# A minibinder at the surface of a bacterial hydrolase

A tyrosine on the target sat among several parts of the starting binder, touched by its N-terminus, its first helix and its tail. The target was L-2-amino-thiazoline-4-carboxylic acid hydrolase from Bacillota, and its partner was a 63-residue minibinder.

Target sequence: MSKQEVSEITKAYRAAIADRATWFYLLLQAAEEKGVNTDELAQKAIWQFGVEKGKRLGEIKNAADFAAALQSGYGCGAFAMEALEVSPTASRLRFHHCELVETWRKRGLSEKEVSRLCRLARWGDLGMVSNFTGMTLEFPSVIADGDDYCELCVRYEEN

Starting binder: SLEEDEKDPEFKKVALAFVFGGNVDGDNTYDMTIPEKKEWLKKKYPNLTEKQIERIAYIHVMQ

Co-folded model of the target and the binder:
């Protein structure tokens, strides 16, 4: 597998992701100490965050457009993305690096906690795709669950 | 490549500012849509190529 070069700005972006991962974990931990249902809290907040990002994407007509948006800019390098399939009805992307998971593992969180945090974080991707009628998203593999890569599958059915 | 673009000091300055929230030369771009960011970049930094503008405008799309 060819390695994608990691530029200085990609490293800075990954550092910003690591900060977000740390804030997320510590805030949830503090909320749990106060008896909050943190699964529900995180799902609500992160989904809304994704909805807002999706509204800013401009025109997304199909699954190929959505995949192209994810790969554009510095996201491709930050997550070491690989496109397996890109078409109007279905696109499949593999992410070979997830700085969220790297951050949580370096802090010594259990694999169960890493898996949980990643599941909650994926509500953001679901929120993003929710802006686009006929579009759905699935995650057949996830680094946080012990897989070698994350795979994201987006499908689009015309209305 | 990203490494080649980053050797351009104007590109590097603007891209890095977008990574950290999009405050660039006194303007805040974070809440702009992608088309608005592209138009803002074209106007503010006329020496950036279309490819460079696209690379900057899509910072923060990935969750």
């Amino acid at each position: 597998m060819s390695k994608q070069e990691v530029s200085e700005i990609t490293k800075a972006y990954r550092a910003a992701i690591a900060d977000r991962a740390t804030w997320f974990y510590l805030l949830l931990q503090a909320a749990e100490e106060k008896g909050v249902n943190t699964d529900e809290l995180a799902q609500k907040a992160i989904w809304q965050f994704g909805v807002e990002k999706g509204k800013r994407l401009g025109e997304i007509k199909n699954a190929a457009d959505f995949a192209a948006a994810l790969q554009s800019g510095y996201g491709c390098g930050a997550f070491a993305m690989e496109a397996l399939e890109v078409s109007p009805t279905a696109s499949r992307l593999r992410f070979h690096h997830c700085e969220l998971v790297e951050t949580w593992r370096k802090r010594g969180l259990s694999e169960k906690e890493v898996s949980r945090l990643c599941r909650l974080a994926r509500w953001g991707d679901l929120g993003m795709v929710s802006n686009f009628t006929g579009m759905t998203l699935e995650f057949p593999s996830v680094i946080a669950d012990g897989d070698d890569y994350c795979e994201l599958c987006v499908r689009y059915e015309e209305n | 490549s990203l490494e080649e673009d980053e050797k351009d000091p104007e590109f590097k300055k603007v891209a890095l500012a977008f990574v950290f929230g999009g405050n660039v030369d006194g303007d805040n771009t974070y809440d702009m849509t992608i088309p608005e960011k592209k138009e803002w970049l074209k106007k503010k930094y006329p020496n950036l190529t279309e490819k460079q503008i696209e690379r900057i405008a899509y910072i923060h799309v990935m969750q």

All structures and binding effects here were predictions, so experiments might disagree. Each candidate carried binder mutations and was compared with the parent sequence, the best design up to that point.

## The N-terminal loop and first helix

The first candidate, with p.Glu3Asp, p.Glu6Asn and p.Ile59Ala, was predicted to recognize the target less well. In the parent, Glu6 hydrogen-bonded to target Ser7, Tyr74 (that central tyrosine) and the backbone of Glu8 and Ile9. Binder Ile59 leaned on the same tyrosine, while Glu3 only grazed target Glu5. No reliable pose emerged, but losing a carboxylate suited to the start of a target helix may have mattered.

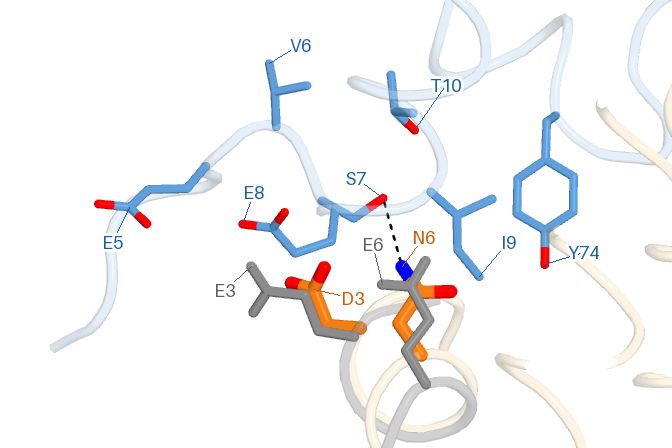
Mutations p.Glu6Asn and p.Glu3Asp near target Ser7, Ile9 and Tyr74, with old side chains gray, new ones orange and target residues blue. Each close-up shows one of several predicted models, with close polar atoms joined by dashes; only those that persist from model to model count as bonds in the text.

Next came p.Ala15Tyr, p.Tyr30Glu and p.Pro35His, whose computed consequence was far worse binding. Binder Ala15 had rested on target Ile9 and binder Pro35 on target Gly58, whereas binder Tyr30 hardly made contact. Larger rings may have crowded those close approaches, though the complex was too uncertain to tell.

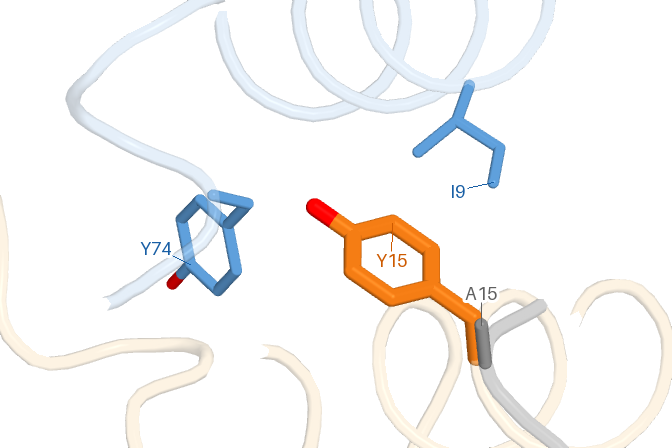
Mutation p.Ala15Tyr beside target Ile9 and Tyr74.

Following p.Phe11Ala and p.Arg55Gln, predicted binding was essentially unaltered. Binder position 11 lost its packing against target Tyr74, and Gln55 settled against target Gly73, which the arginine had only brushed. A hydrogen bond to target Tyr74 passed from binder Glu6 to Asp5, suggesting that this patch could rearrange. The parent was kept.

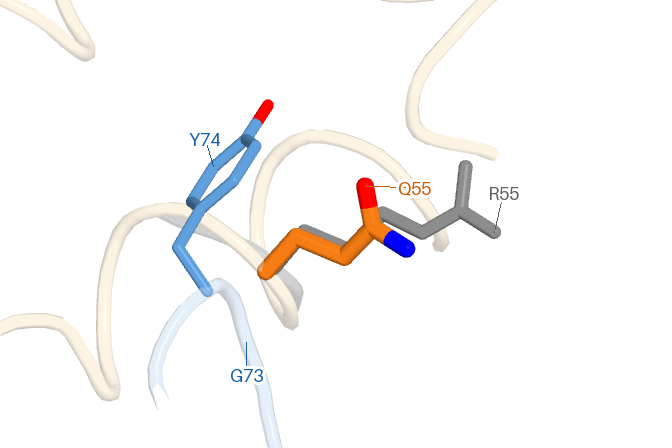
Mutation p.Arg55Gln beside target Gly73 and Tyr74.

## The tail and its neighboring helices

With p.Val19Ile and p.Gln63Val in place, the binder outperformed the parent sequence in the predictions, and both mutations were carried forward. Binder Ile19 still lay against target Tyr13. Binder Val63 kept glutamine's contacts with target Phe49 and Gly124, added Gly50, Lys53 and Met128, and hydrogen-bonded through its backbone to target Arg20. Elsewhere, binder Asp31 gained a salt bridge to target Arg56, while binder Met62 lost a hydrogen bond to target Tyr13. A compact nonpolar terminus plausibly suited its greasy surroundings, although neither mutation was tested alone.

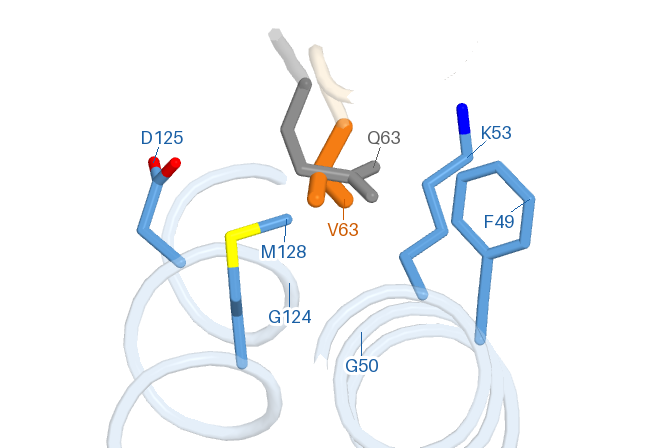
Mutation p.Gln63Val among target Phe49, Lys53, Gly124 and Met128.

The binder with p.Tyr30Trp and p.Arg55Ile was a comparable predicted hit, and the parent stayed. Binder Trp30 remained marginal, and Ile55 covered target Gly73 and Tyr74 as arginine had, suggesting that this packing needed no charge. The salt bridge from binder Asp31 disappeared without evident cost.

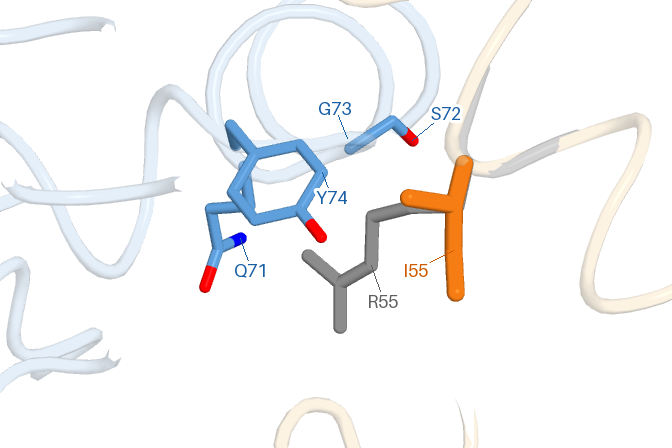
Mutation p.Arg55Ile near target Ser72, Gly73 and Tyr74.

In terms of predicted binding, p.Ile19Lys and p.Met62Tyr made the binder far inferior to the parent. Binder Met62 had nestled among target Leu70, Gly75, Phe79 and Met81. With no dependable pose, the explanation remained an inference: a rigid, hydroxyl-bearing ring may have fitted this oily pocket badly, or lysine may have poorly replaced isoleucine against target Tyr13.

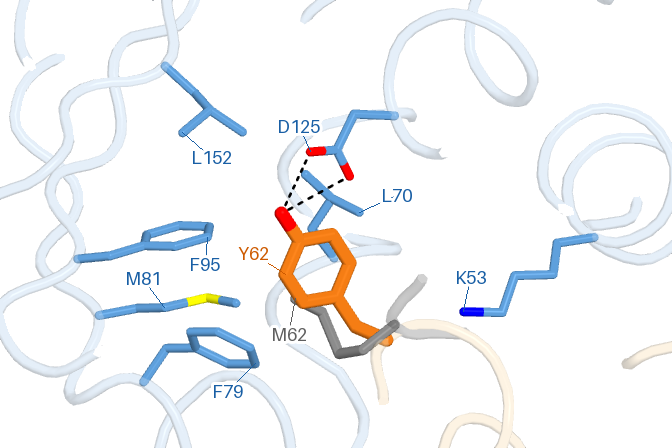
Mutation p.Met62Tyr among target Leu70, Phe79, Met81 and Phe95.

Once p.Ile19Trp and p.Ile34Val were made, modelled recognition deteriorated. Binder Val34 preserved the backbone hydrogen bond to target Arg56 and the packing against Leu57. Binder Trp19 still met target Tyr13, but binder Phe11 lost target Tyr74, and binder Lys12 and Ala15 lost target Ile9. The bulky indole may have levered the first helix away.

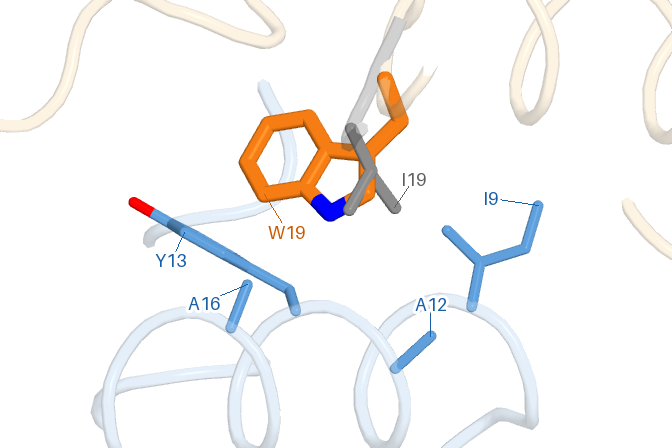
Mutation p.Ile19Trp near target Ile9, Ala12, Tyr13 and Ala16.

For p.Glu6Asp, p.Tyr58Gln and p.Met62Phe, the predicted consequence was much poorer binding. Together they shortened a hydrogen-bonding side chain, removed a ring lying on target Ala69 and Ser72, and stiffened the residue in the oily pocket. The binder could not be placed reliably, and the effects could not be separated.

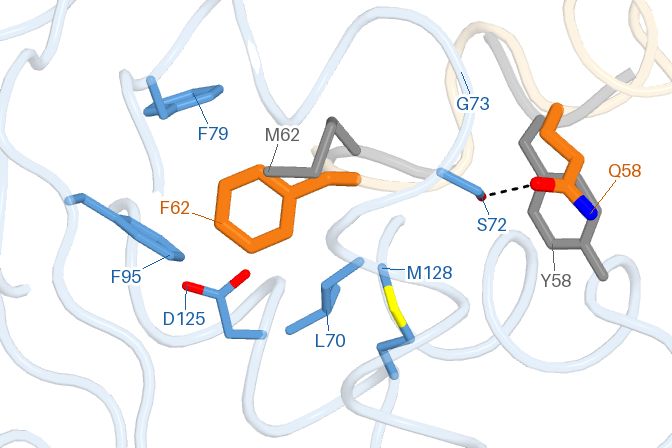
Mutations p.Met62Phe and p.Tyr58Gln near target Leu70, Ser72, Phe79 and Phe95.

Following p.Leu16Trp and p.Val63Lys, computed binding was reduced. Binder position 16 shifted from target Ile9 to Ala12. Binder Lys63 left valine's niche around target Phe49 and Met128, lying against target Tyr13 with its backbone bonded to Tyr13 and Lys53. Those new contacts apparently did not repay the lost nonpolar packing.

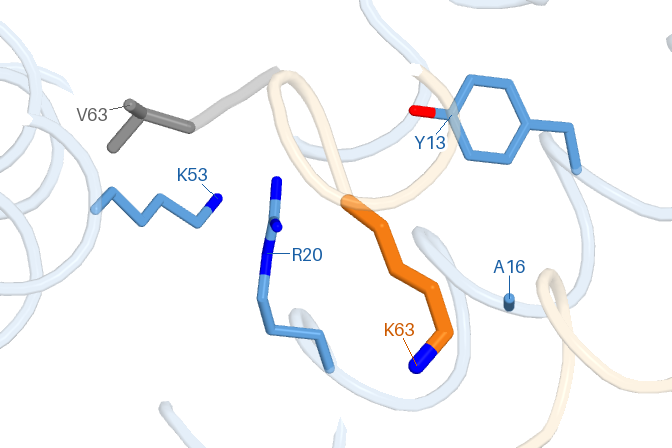
Mutation p.Val63Lys near target Tyr13, Arg20 and Lys53, with the old binder laid onto the new pose.

## Along the helices and flanking loops

With p.Glu6Leu, p.Leu16His and p.Ile19Tyr in place, the binder was predicted to fall far short of the parent. Leucine could not reproduce glutamate's side-chain hydrogen bonds, and more polar rings replaced the aliphatic groups against target Ile9 and Tyr13. Any of these could have contributed, as no trustworthy pose was found.

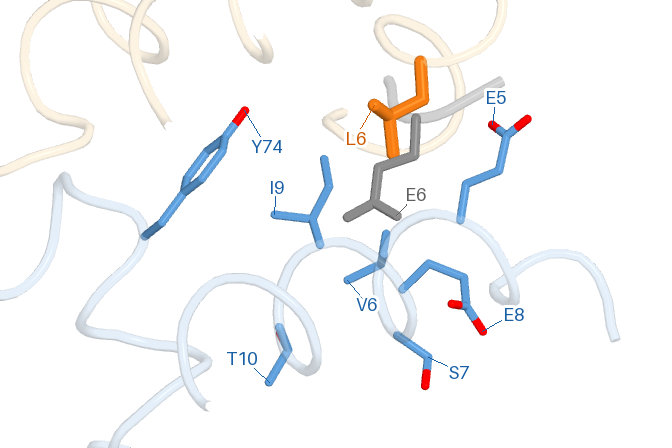
Mutation p.Glu6Leu near target Ser7, Glu8, Ile9 and Tyr74.

The binder with p.Leu2Ala, p.Ile34Arg and p.Ile59Met was modelled as a similar hit and was not adopted. Binder Ala2 and Met59 still touched target Tyr74, though position 59 lost its backbone bond to target Tyr13. Binder Arg34 retained the contacts with target Arg56 and Leu57, probably because backbone pairing depends little on the side chain.

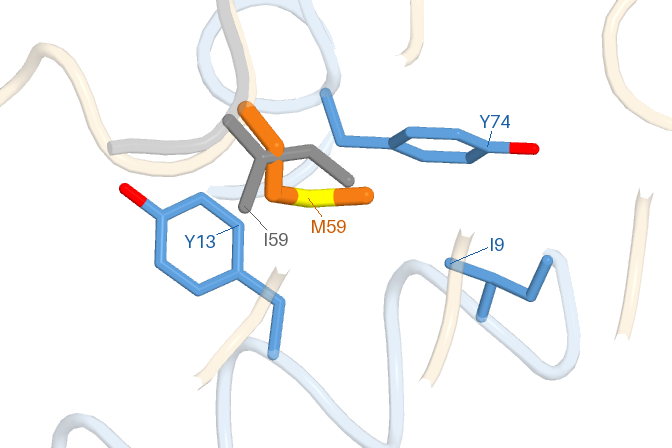
Mutation p.Ile59Met near target Ile9, Tyr13 and Tyr74.

In terms of expected binding, p.Glu3Asp and p.Glu54His made the binder superior, and it became the parent sequence. Binder Glu3 had sat near the like-charged target Glu5, whereas Asp3 lightly brushed target Ser7 and Tyr74. Binder His54 turned a glancing contact with target Ser72 into a hydrogen bond, and binder Arg55 gained one to target Tyr74. Less repulsion, better polar pairing or both could have helped.

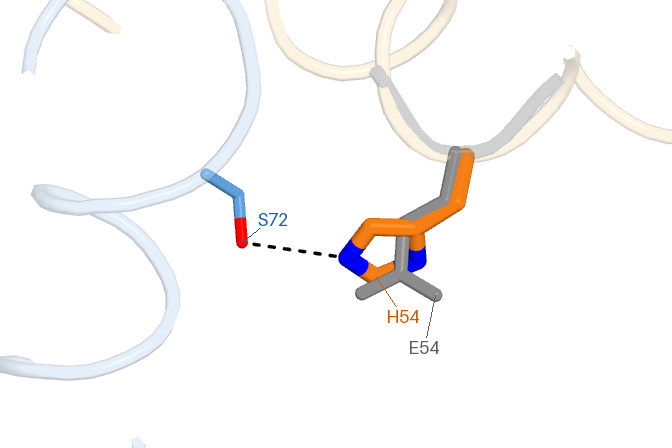
Mutation p.Glu54His beside target Ser72.

## The chain ends and backbone contacts

When p.Glu6Asp and p.Met62Phe were made, predicted recognition deteriorated sharply. Binder Asp6 still bonded to target Ser7 and Tyr74 but no longer to the backbone of Glu8 and Ile9, perhaps being one carbon too short. Binder Phe62 stayed in the pocket, exchanging target Gly75 for Phe95. Lost reach or an awkward ring fit might explain the drop.

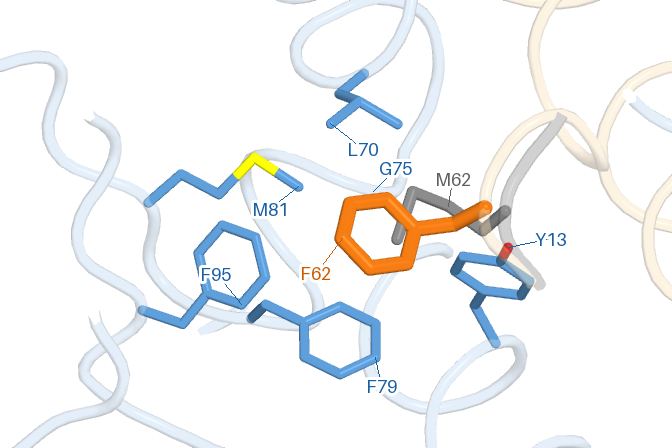
Mutation p.Met62Phe among target Leu70, Phe79, Met81 and Phe95.

Then came p.Lys7Asp, p.Ile34Val and p.His60Gly, whose predicted consequence was improved binding, and all three were kept. Binder position 7 had no stable contact before or after, while positions 34 and 60 retained their backbone bonds to target Arg56 and Lys53, respectively. Binder Leu2 gained packing against target Glu5, Val6 and Ser7, and binder Arg55 lost its hydrogen bond. These contacts did not clearly explain the gain.

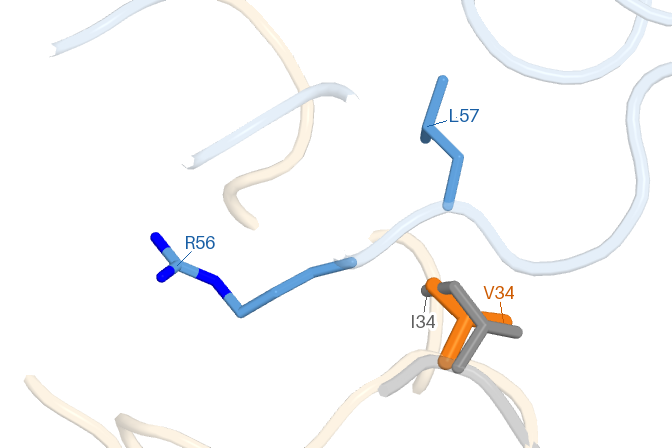
Mutation p.Ile34Val beside target Arg56 and Leu57.

## The third helix and tail

Following p.Arg55Glu and p.Tyr58Phe, modelled binding was weaker. Yet binder Glu55 added hydrogen bonds to the backbone of target Gly73 and Tyr74, and binder Phe58 kept tyrosine's packing against target Ala69 and Ser72. Binder Leu2 traded its recent contacts for target Tyr74, but the cause of the decline remained unclear.

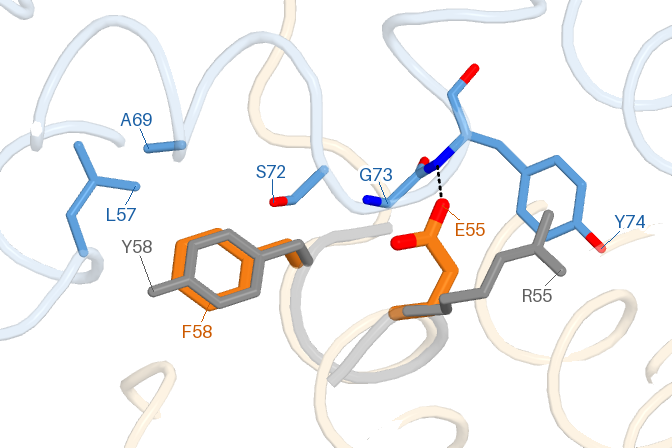
Mutations p.Tyr58Phe and p.Arg55Glu near target Ala69, Ser72, Gly73 and Tyr74.

With p.Ile59Lys and p.Met62Lys in place, the binder greatly underperformed the parent in the predictions. Binder Ile59 had lain against target Tyr74, and binder Met62 against target Leu70, Phe79, Met81 and Phe95. No convincing pose remained, consistent with the cost of burying charges against nonpolar surfaces.

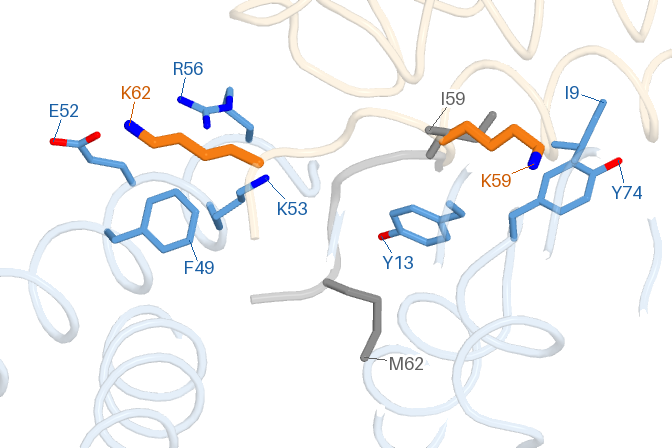
Mutations p.Met62Lys and p.Ile59Lys near target Tyr13, Lys53 and Tyr74, with the candidate laid onto the earlier design's pose.

## The whole interface

The best design combined p.Glu3Asp, p.Lys7Asp, p.Val19Ile, p.Ile34Val, p.Glu54His, p.His60Gly and p.Gln63Val. It was predicted to bind far better than the start, with a confidently modelled interface.

Final binder: SLDEDEDDPEFKKVALAFIFGGNVDGDNTYDMTVPEKKEWLKKKYPNLTEKQIHRIAYIGVMV

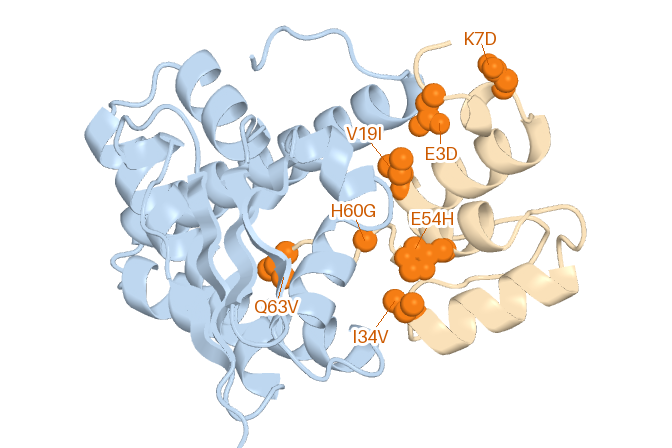
The final complex, with the target pale blue, the binder pale orange and side chains that differ from the start as orange spheres.

Because mutations always came in groups, the lessons for individual positions were inferences. The predictions favored a nonpolar binder tail, with flexible Met62 in the pocket formed by target Leu70, Phe79, Met81 and Phe95, and compact Val63 against target Phe49 and Met128. At the binder's other end, they favored Glu6, long enough to reach the target backbone at Glu8 and Ile9. In between, they favored a modest aliphatic residue at binder position 19 against target Tyr13, and a hydrogen-bonding partner at 54 for target Ser72. Binder positions 34 and 60 bonded through their backbones and tolerated the side chains tried.

The predictions disfavored candidates that shortened or neutralized binder Glu6, put large rings at 15, 19 or 62, or placed lysine in the nonpolar contacts at 19, 59, 62 or 63.